Scientist: The target is a DUF4488 domain-containing protein from Cytophagales: MKKTLFIICISLLSTAISYGQGQNDFSGSWMYSVTDTPYGNFYGTIILNKSGETYNGKVVNKAGKQYTLDVLRVKGNRLVFSSNVEETNSIFNCSFKGDSVLATIEVKGDKFLYKLKGKKVSGK

The starting nanobody, numbered sequentially, is: QVQLVESGGGLVQAGGSLRLSCAASRSTGRIVIMGWYRQAPGKQRELVADILGDDQTFYADSVKGRFTIARDNAKNTAYLQMNSLKPEDTAVYYCNAVRLGDRVERLWGQGTQVTVSS

The two are predicted to dock like this:
């Protein structure tokens, strides 16, 4: 008797029983733009790697400079992280939907609320 | 340096209401997230509700429709209105805040007991 078949059946049954517990996986590379700002447009990539129930990763600006990110909260389709991108302390409040992400960004010392739009980079 | 002062807990009958408040004292940075976690005996601390700088809110599924979070940015104060309380809401409620200053730091209150009798 093949134990692999039992494992697959158990996994499928668990998925069916857990219909109200959707799995959100934000892992990947997300190319983003921040437009309509007083200082012009900003572009880059958010890179996320799932680590247990949270994430690690980095923000890469248009020039290719890398900034670590620190997850502050993850729940449902929402991820909040901080990063010192562009040498300023920033908080990103992200909402993921399919291959799209929308975020707001609060920057230290700046009352302007920045808006971010992003798309997952496809390897297909 | 920045302290979170919590109030509003206590004992209440099932079906009753309580309002928690949490005020940040002497803030030298922007308080960008405020909210509550709770911990019942023998259980892990869980996020109950929070509110972000763009007024986006989050509620745990177990409290949706019963709890409402709001903040008064002028007073650096958050409020948690807890309606239709159930015995399973019994826990110590901890105010939590994230401050955006020269560094990003997470702050915790000392906790407020909420007890809901059946």
């Amino acid at each position: 008797m093949k134990k692999t078949l039992f494992i697959i059946c158990i996994s499928l049954l668990s998925t069916a029983i857990s219909y109200g517990q959707g799995q959100n996986d934000f892992s990947g590379s997300w190319m983003y733009s921040v437009t309509d700002t007083p200082y012009g447009n900003f572009y880059g990539t958010i890179i996320l790697n799932k680590s247990g129930e949270t994430y690690n990763g980095k923000v890469v600006n248009k020039a290719g400079k890398q900034y670590t990110l620190d997850v502050l909260r993850v729940k449902g389709n929402r991820l909040v992280f901080s990063s010192n991108v562009e040498e300023t302390n920033s908080i990103f409040n992200c909402s993921f939907k399919g291959d799209s992400v929308l975020a707001t960004i609060e920057v230290k010392g700046d009352k302007f609320l920045y808006k971010l739009k992003g798309k997952k980079v496809s390897g297909k | 340096q920045v302290q979170l002062v919590e109030s509003g807990g206590g004992l209440v009958q099932a079906g009753g209401s309580l309002r928690l408040s949490c005020a940040a004292s002497r803030s030298t940075g922007r308080i960008v997230i405020m909210g509550w976690y709770r911990q019942a005996p023998g259980k892990q601390r869980e996020l109950v509700a929070d509110i972000l700088g763009d007024d986006q809110t989050f509620y745990a599924d177990s409290v949706k429709g019963r709890f409402t979070i709001a903040r008064d940015n002028a007073k650096n104060t958050a409020y948690l209105q807890m309606n239709s309380l159930k015995p399973e809401d019994t826990a110590v409620y901890y105010c939590n805040a994230v401050r955006l200053g020269d560094r990003v730091e997470r702050l915790w209150g000392q906790g407020t007991q909420v007890t809901v009798s059946s």

All structures and binding effects here are computed estimates, untested by experiment.

Is V32I/L100I/R106K predicted to be deleterious to binding?

Colleague: Yes, deleterious. In CDR3, Leu100 packs against the target's Asn89, Ile91, Glu106, Val107 and Lys108, whereas isoleucine keeps only Ile91 and Lys108. Ile32 in CDR1 adds contact with the target's Glu106, and Lys106 trades a hydrogen bond to the target's Leu72 backbone for packing there and a salt bridge with Asp70. The reduced reach at position 100 may outweigh those gains. The starting design remains the current lead.

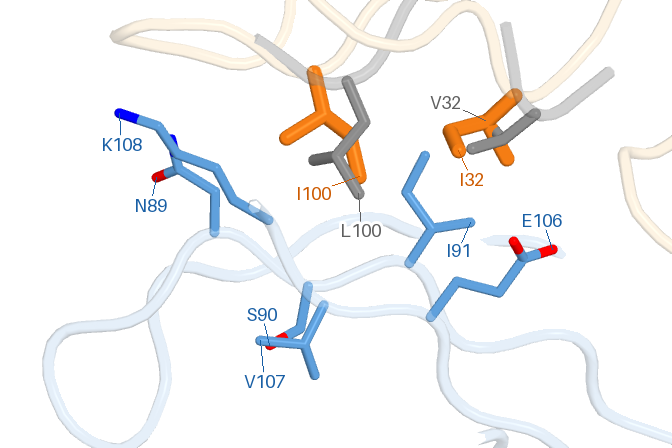
L100I and V32I near the target's Asn89, Ile91, Glu106 and Lys108, with old side chains gray, new ones orange and target residues blue. In every panel, a dashed line is a polar contact in that particular model; a bond that most other predictions lack is treated as absent in the text.

Scientist: Does V32I/D50F/D54N reduce the binder's predicted affinity?

Colleague: Yes, sharply, and no reliable complex emerges. Asp50 in CDR2 forms a salt bridge with the target's Arg73, which phenylalanine cannot supply. That seems a likelier cause than changing Asp54, which only grazes the target's Asn93, though Ile32 may contribute too.

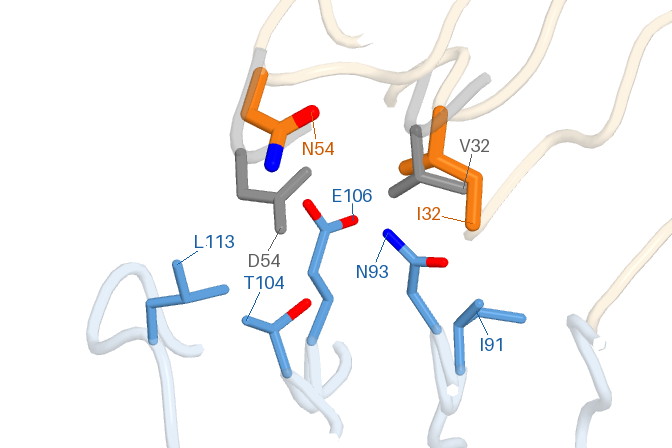
V32I and D54N near the target's Ile91, Asn93 and Glu106.

Scientist: Would you label L52V/F58I/R103Q a predicted gain, loss or neutral?

Colleague: A large gain, and it becomes the current lead. In CDR2, Leu52 hardly meets the target, while the shorter Val52 settles against its Val80 and Asn93. Ile58 keeps the phenylalanine's contact with the target's Lys75 and adds Arg78. Position 103 stays peripheral, and the binder's Ile33 now rests on the target's Leu72. Compact side chains may let CDR2 sit more snugly on these strands, but no substitution is tested alone.

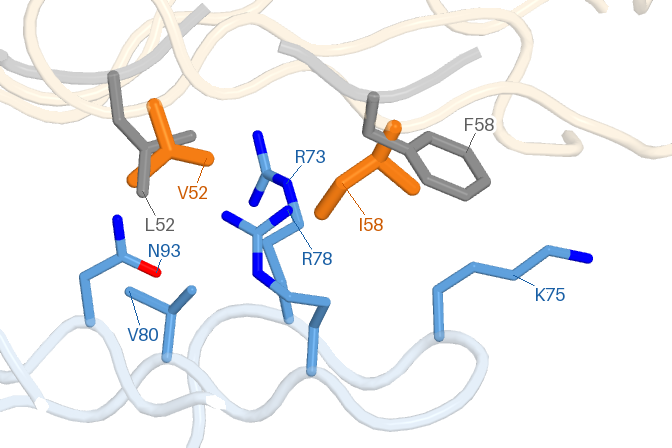
F58I and L52V with the target's Lys75, Arg78, Val80 and Asn93.

Scientist: Will the target be bound less tightly after G53R/R106Y?

Colleague: Yes, much less tightly, by prediction. Where CDR2's Gly53 makes little contact, arginine forms a salt bridge with the target's Glu106 and packs against Leu113. Tyr106 replaces a hydrogen bond to the target's Val71 backbone with bonds to Leu72 and Arg73. However, the binder's Ile33 leaves the target's Leu72, and Gln56 loses its hydrogen bond to Arg78. The added bulk may unsettle neighboring contacts.

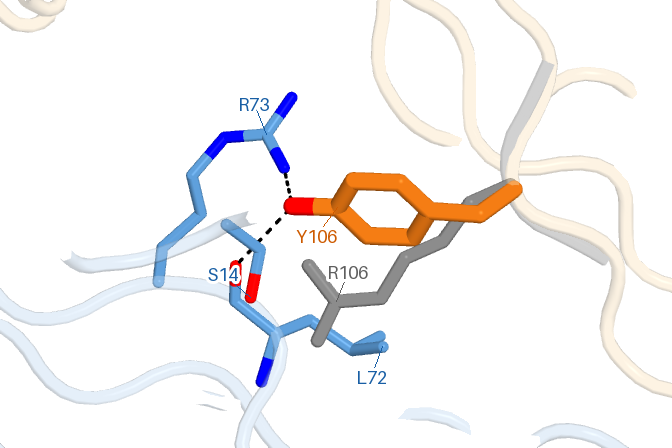
R106Y near the target's Leu72 and Arg73, with the old binder laid onto the new pose.

Scientist: Is I58A/Y59L deleterious in the model?

Colleague: No, it is advantageous, and this mutant is now the current lead. Ala58 gives up the isoleucine's packing against the target's Lys75 and Arg78, and CDR2 position 59 only brushes Lys75 with either side chain. The binder's Ile33 also loses its packing on the target's Leu72. The contacts don't explain the gain, but a large side chain at 58 appears unnecessary.

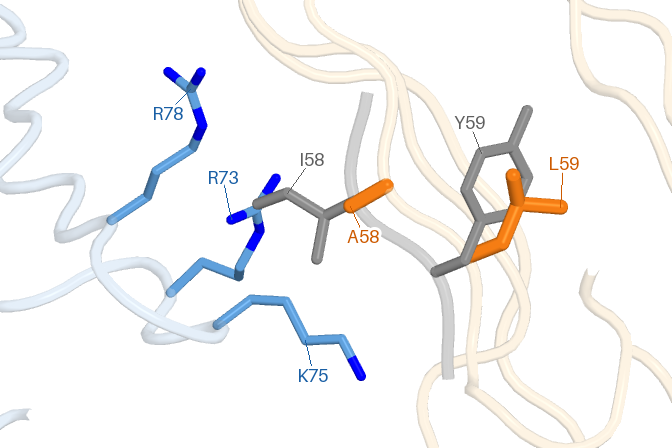
I58A and Y59L beside the target's Arg73, Lys75 and Arg78.

Scientist: Does G53T/L59S lower the expected affinity?

Colleague: Yes, the prediction is weaker. Thr53 gains a hydrogen bond to the target's Glu106, and Ser59 is as marginal as the leucine. Meanwhile the binder's Val52 comes off the target's Val80 and Asn93, and Gln56 loses a hydrogen bond to Asn93. New contacts elsewhere, including packing on the target's Arg73, apparently don't compensate. As with arginine, a side chain at 53 may disturb the rest of CDR2.

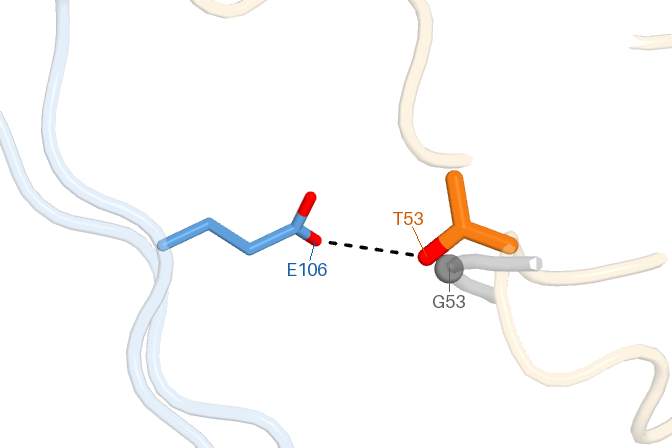
G53T beside the target's Glu106.

Scientist: Gain, loss or neutral for V32H/I33L/D102F?

Colleague: A large predicted loss, with no dependable binding arrangement. The current lead's Val32 lies against the target's Ile91 and Glu106, a spot that may not suit the larger, polar histidine. Ile33 has little contact to lose. Phe102 removes CDR3's salt bridge with the target's Lys108 and puts a hydrophobic ring beside polar loop residues. Their separate effects are unknown.

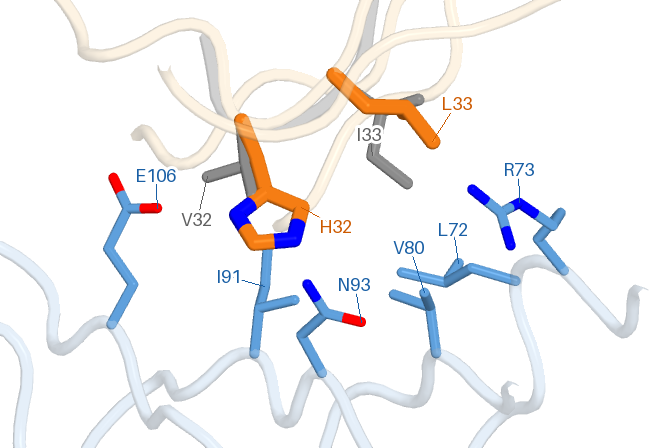
V32H and I33L near the target's Leu72, Val80, Ile91 and Glu106.

Scientist: Will D50E/L100W loosen the modeled grip on the target?

Colleague: Yes, greatly; the model cannot place the binder with confidence. Glutamate keeps Asp50's charge, but its extra length may spoil the salt bridge with the target's Arg73. Tryptophan may be too big for the site Leu100 fills, between the target's Asn89 to Ile91 and Glu106 to Lys108.

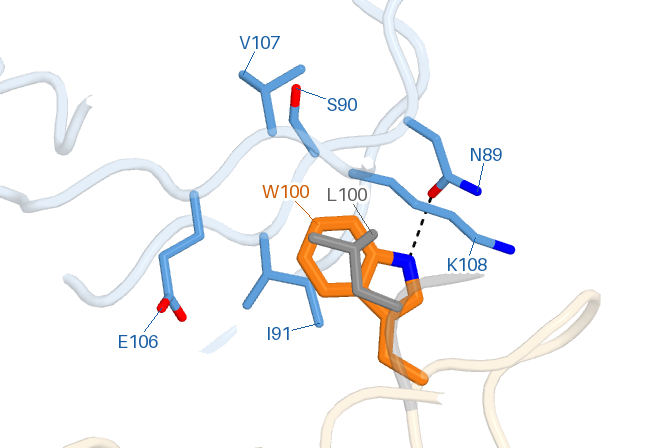
L100W among the target's Asn89, Ile91, Glu106, Val107 and Lys108.

Scientist: Is A58G/L100S/D102E expected to harm binding?

Colleague: Yes, the predicted harm is severe, and the docking becomes uncertain. Small, polar serine cannot offer Leu100's broad hydrophobic surface, which is the most obvious suspect. Gly58 also makes the backbone more flexible, and Glu102 lengthens the side chain that pairs with the target's Lys108.

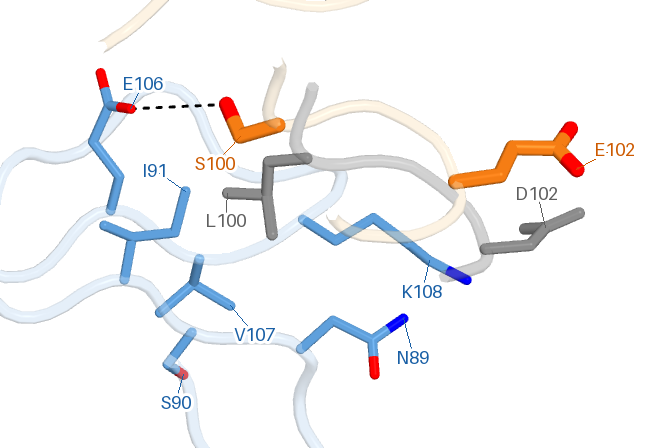
L100S and D102E near the target's Asn89, Ile91 and Lys108.

Scientist: Does A58E/L100T/D102L reduce affinity?

Colleague: Yes, the prediction drops steeply, and the binder shifts position. Glu58 gains a salt bridge with the target's Arg78, but Thr100 leaves the leucine's site for the target's Leu72, and Leu102 holds no stable contact. The binder's Gly101 loses its backbone hydrogen bond to the target's Asn89, and Val104 leaves Ser82. This suggests that CDR3 sets the orientation of the whole binder.

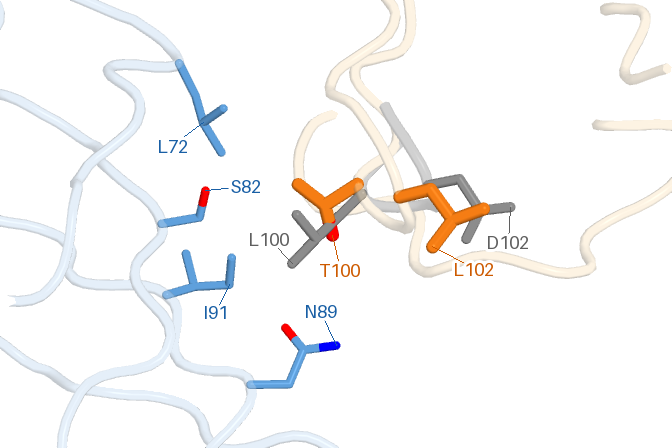
L100T and D102L near the target's Leu72, Asn89 and Ile91, with the old binder laid onto the new pose.

Scientist: How would you label R30Y/D102E/V104P?

Colleague: As a heavy predicted loss, without a trustworthy complex. Tyrosine cannot reproduce the salt bridge from CDR1's Arg30 to the target's Glu106. Val104 covers the target's Leu72, Ser82 and Ile91, and proline could bend CDR3 away from them. Either could matter, and the share due to Glu102 is unclear.

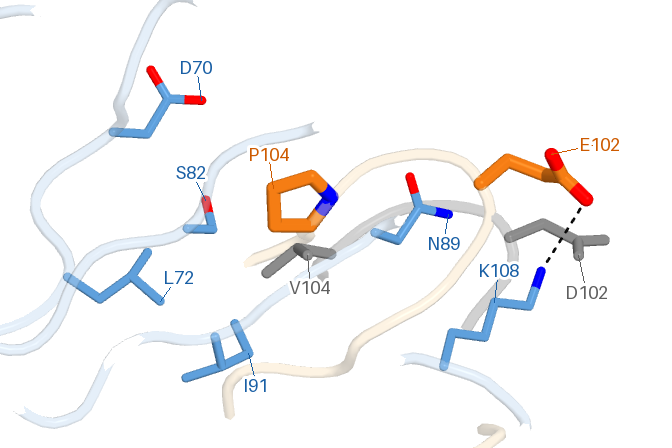
V104P and D102E near the target's Leu72, Ser82, Ile91 and Lys108.

Scientist: Will the target be held less tightly after G101I/Q103N?

Colleague: Yes, less tightly in the model. Ile101 preserves the backbone hydrogen bond to the target's Asn89, and Asn103 remains at the fringe. But the binder's Val98 loses the target's Leu72, and Leu100 loses Ser90. Glycine may allow a CDR3 turn that branched isoleucine strains.

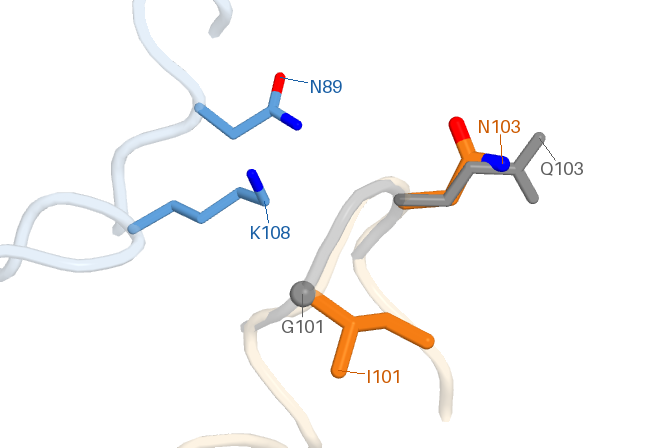
G101I and Q103N beside the target's Asn89 and Lys108.

Scientist: Is I33Q/A58G/D102E deleterious?

Colleague: Yes, strongly so by prediction, with no well-defined placement. Ile33 and Ala58 touch the target only lightly, so changing them may act through the binder's own shape. Glu102 keeps the charge that pairs with the target's Lys108, yet every mutant carrying it fares badly. It always has companions, so it cannot be singled out.

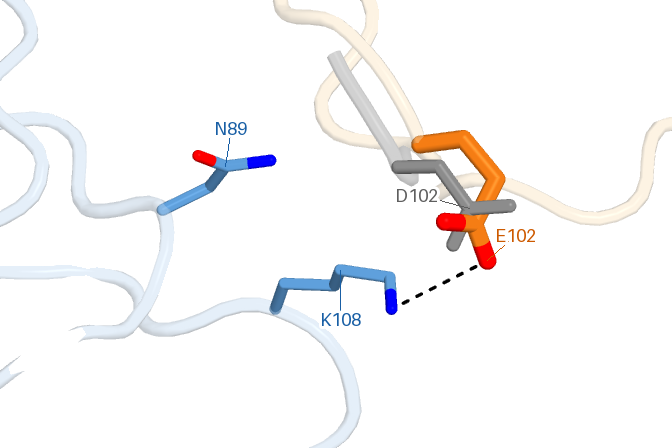
D102E with the target's Asn89 and Lys108.

Scientist: Does R30Y/V32L/I33V weaken the computed affinity?

Colleague: Yes, the computed loss is large, and the model settles on no convincing complex. All these substitutions lie in CDR1. Tyr30 again removes the salt bridge with the target's Glu106, Leu32 adds bulk where valine meets its Ile91, and Val33 trims a light contact. Even modest aliphatic swaps may matter here, though the lost charge could suffice.

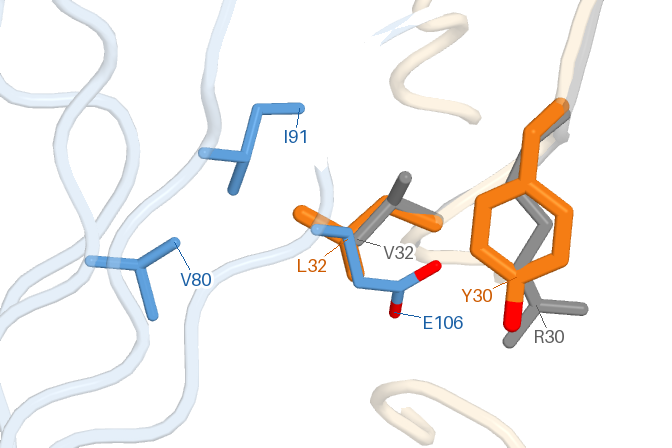
V32L and R30Y near the target's Ile91 and Glu106, with the variant laid onto the earlier design's pose.

Scientist: Is V32K/I33Y/G101N a gain, a loss or neutral?

Colleague: A major predicted loss, leaving the binding mode unresolved. Lysine could in principle pair with the target's Glu106, but it brings charge to Val32's hydrophobic contact with Ile91. Tyr33 may crowd the space near the target's Leu72 and Val80, and Asn101 takes away the glycine's flexibility.

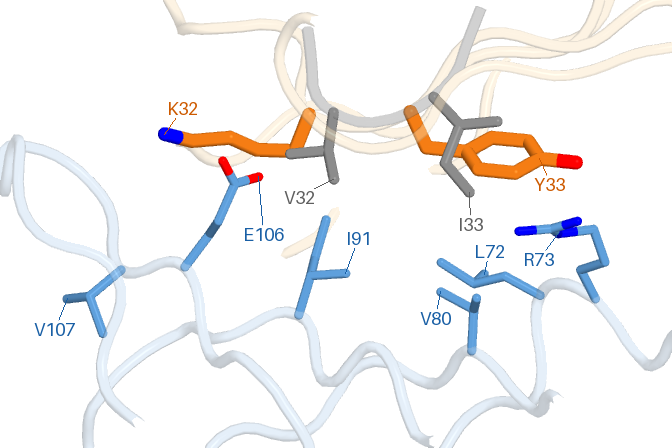
V32K and I33Y near the target's Leu72, Val80, Ile91 and Glu106.

Scientist: Will binding be less tight after D50Y/V52A/G53Y?

Colleague: Yes, it is predicted to be far weaker, and no credible docking is found. Tyr50 removes the charge facing the target's Arg73, Ala52 offers less surface to its Val80 and Asn93, and Tyr53 puts a ring where there was no side chain. Each could plausibly undermine CDR2.

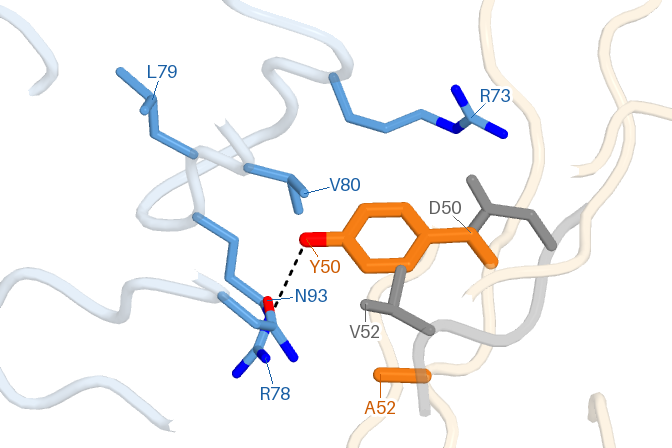
D50Y and V52A near the target's Arg73, Val80 and Asn93.

Scientist: Is V32G/G53T detrimental in the predictions?

Colleague: Yes, very, and the binder's position is uncertain. Gly32 removes the side chain that packs against the target's Ile91 and Glu106. Thr53 earlier came with a milder loss and an intact complex, which points toward Val32 as important, though that mutant also carried Ser59.

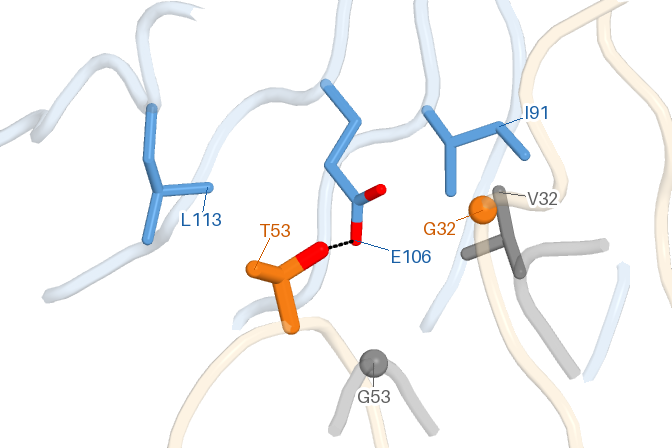
V32G and G53T near the target's Ile91, Glu106 and Leu113.

Scientist: Does Q56N/T57I/D102Q reduce the predicted affinity?

Colleague: No, it raises it, making this the current lead. In CDR2, the shorter Asn56 keeps the glutamine's contacts with the target's Arg78 and Asn93, and adds packing on Asn93 and hydrogen bonds to Arg73. Ile57 just grazes Arg73. Gln102 gives up the salt bridge with the target's Lys108 but keeps the backbone hydrogen bond to Asn89, so that charge is dispensable here. The binder's Ile33 regains the target's Leu72 as Val98 leaves it. The richer network around Asn56 is a plausible source of the gain, though it is not isolated.

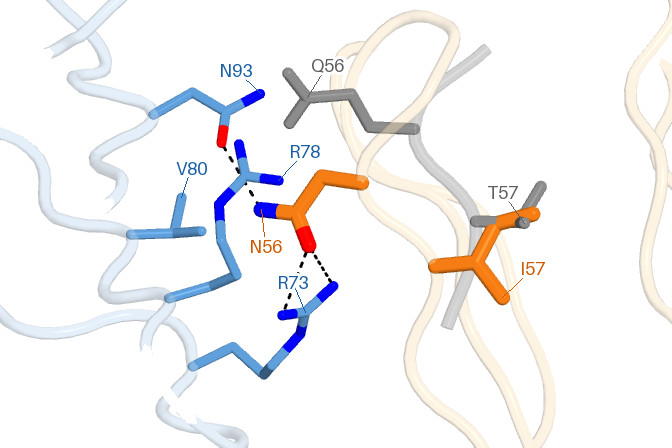
Q56N and T57I with the target's Arg73, Arg78, Val80 and Asn93.

Scientist: Which design is best overall?

Colleague: That last mutant, which carries L52V/Q56N/T57I/F58A/Y59L/D102Q/R103Q relative to the start. It is predicted to bind far better, with a confidently modeled interface. Its sequence is: QVQLVESGGGLVQAGGSLRLSCAASRSTGRIVIMGWYRQAPGKQRELVADIVGDDNIALADSVKGRFTIARDNAKNTAYLQMNSLKPEDTAVYYCNAVRLGQQVERLWGQGTQVTVSS

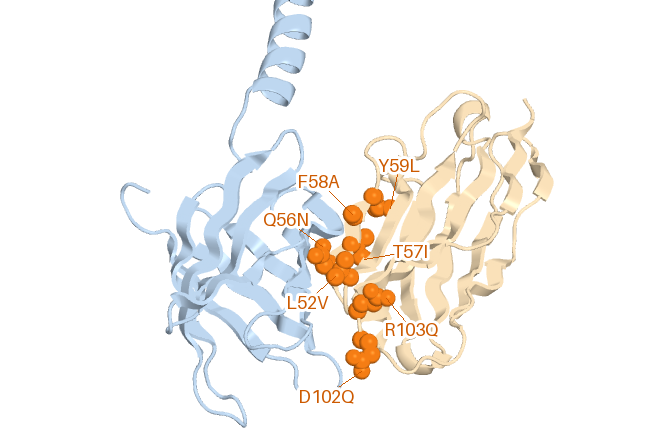
The whole final complex, with the target pale blue, the binder pale orange and side chains that differ from the start as orange spheres.

Scientist: What does this target want from a binder?

Colleague: The predictions favor well-fitted aliphatic side chains on its strands: Leu100 and Val32 around the target's Ile91 and Glu106, Val104 across Leu72, Ser82 and Ile91, and Val52 on Val80 and Asn93.

They also favor complementary charges, with the binder's Arg30 facing the target's Glu106, Asp50 facing Arg73, and framework Asp61 facing Lys75. A short amide at 56 hydrogen-bonds to the target's Arg73 and Asn93, and alanine is enough at 58. The backbone of binder residues 101 and 102 should meet the target's Asn89, with neutral, polar glutamine acceptable at 102.

Since substitutions always come in groups, the cautions are inferences. The predictions argue against resizing Val32 or Leu100, replacing Arg30 or Asp50, adding side chains at Gly53 or Gly101, and putting proline at 104. A new salt bridge or hydrogen bond seems a poor trade when it displaces the contacts around it.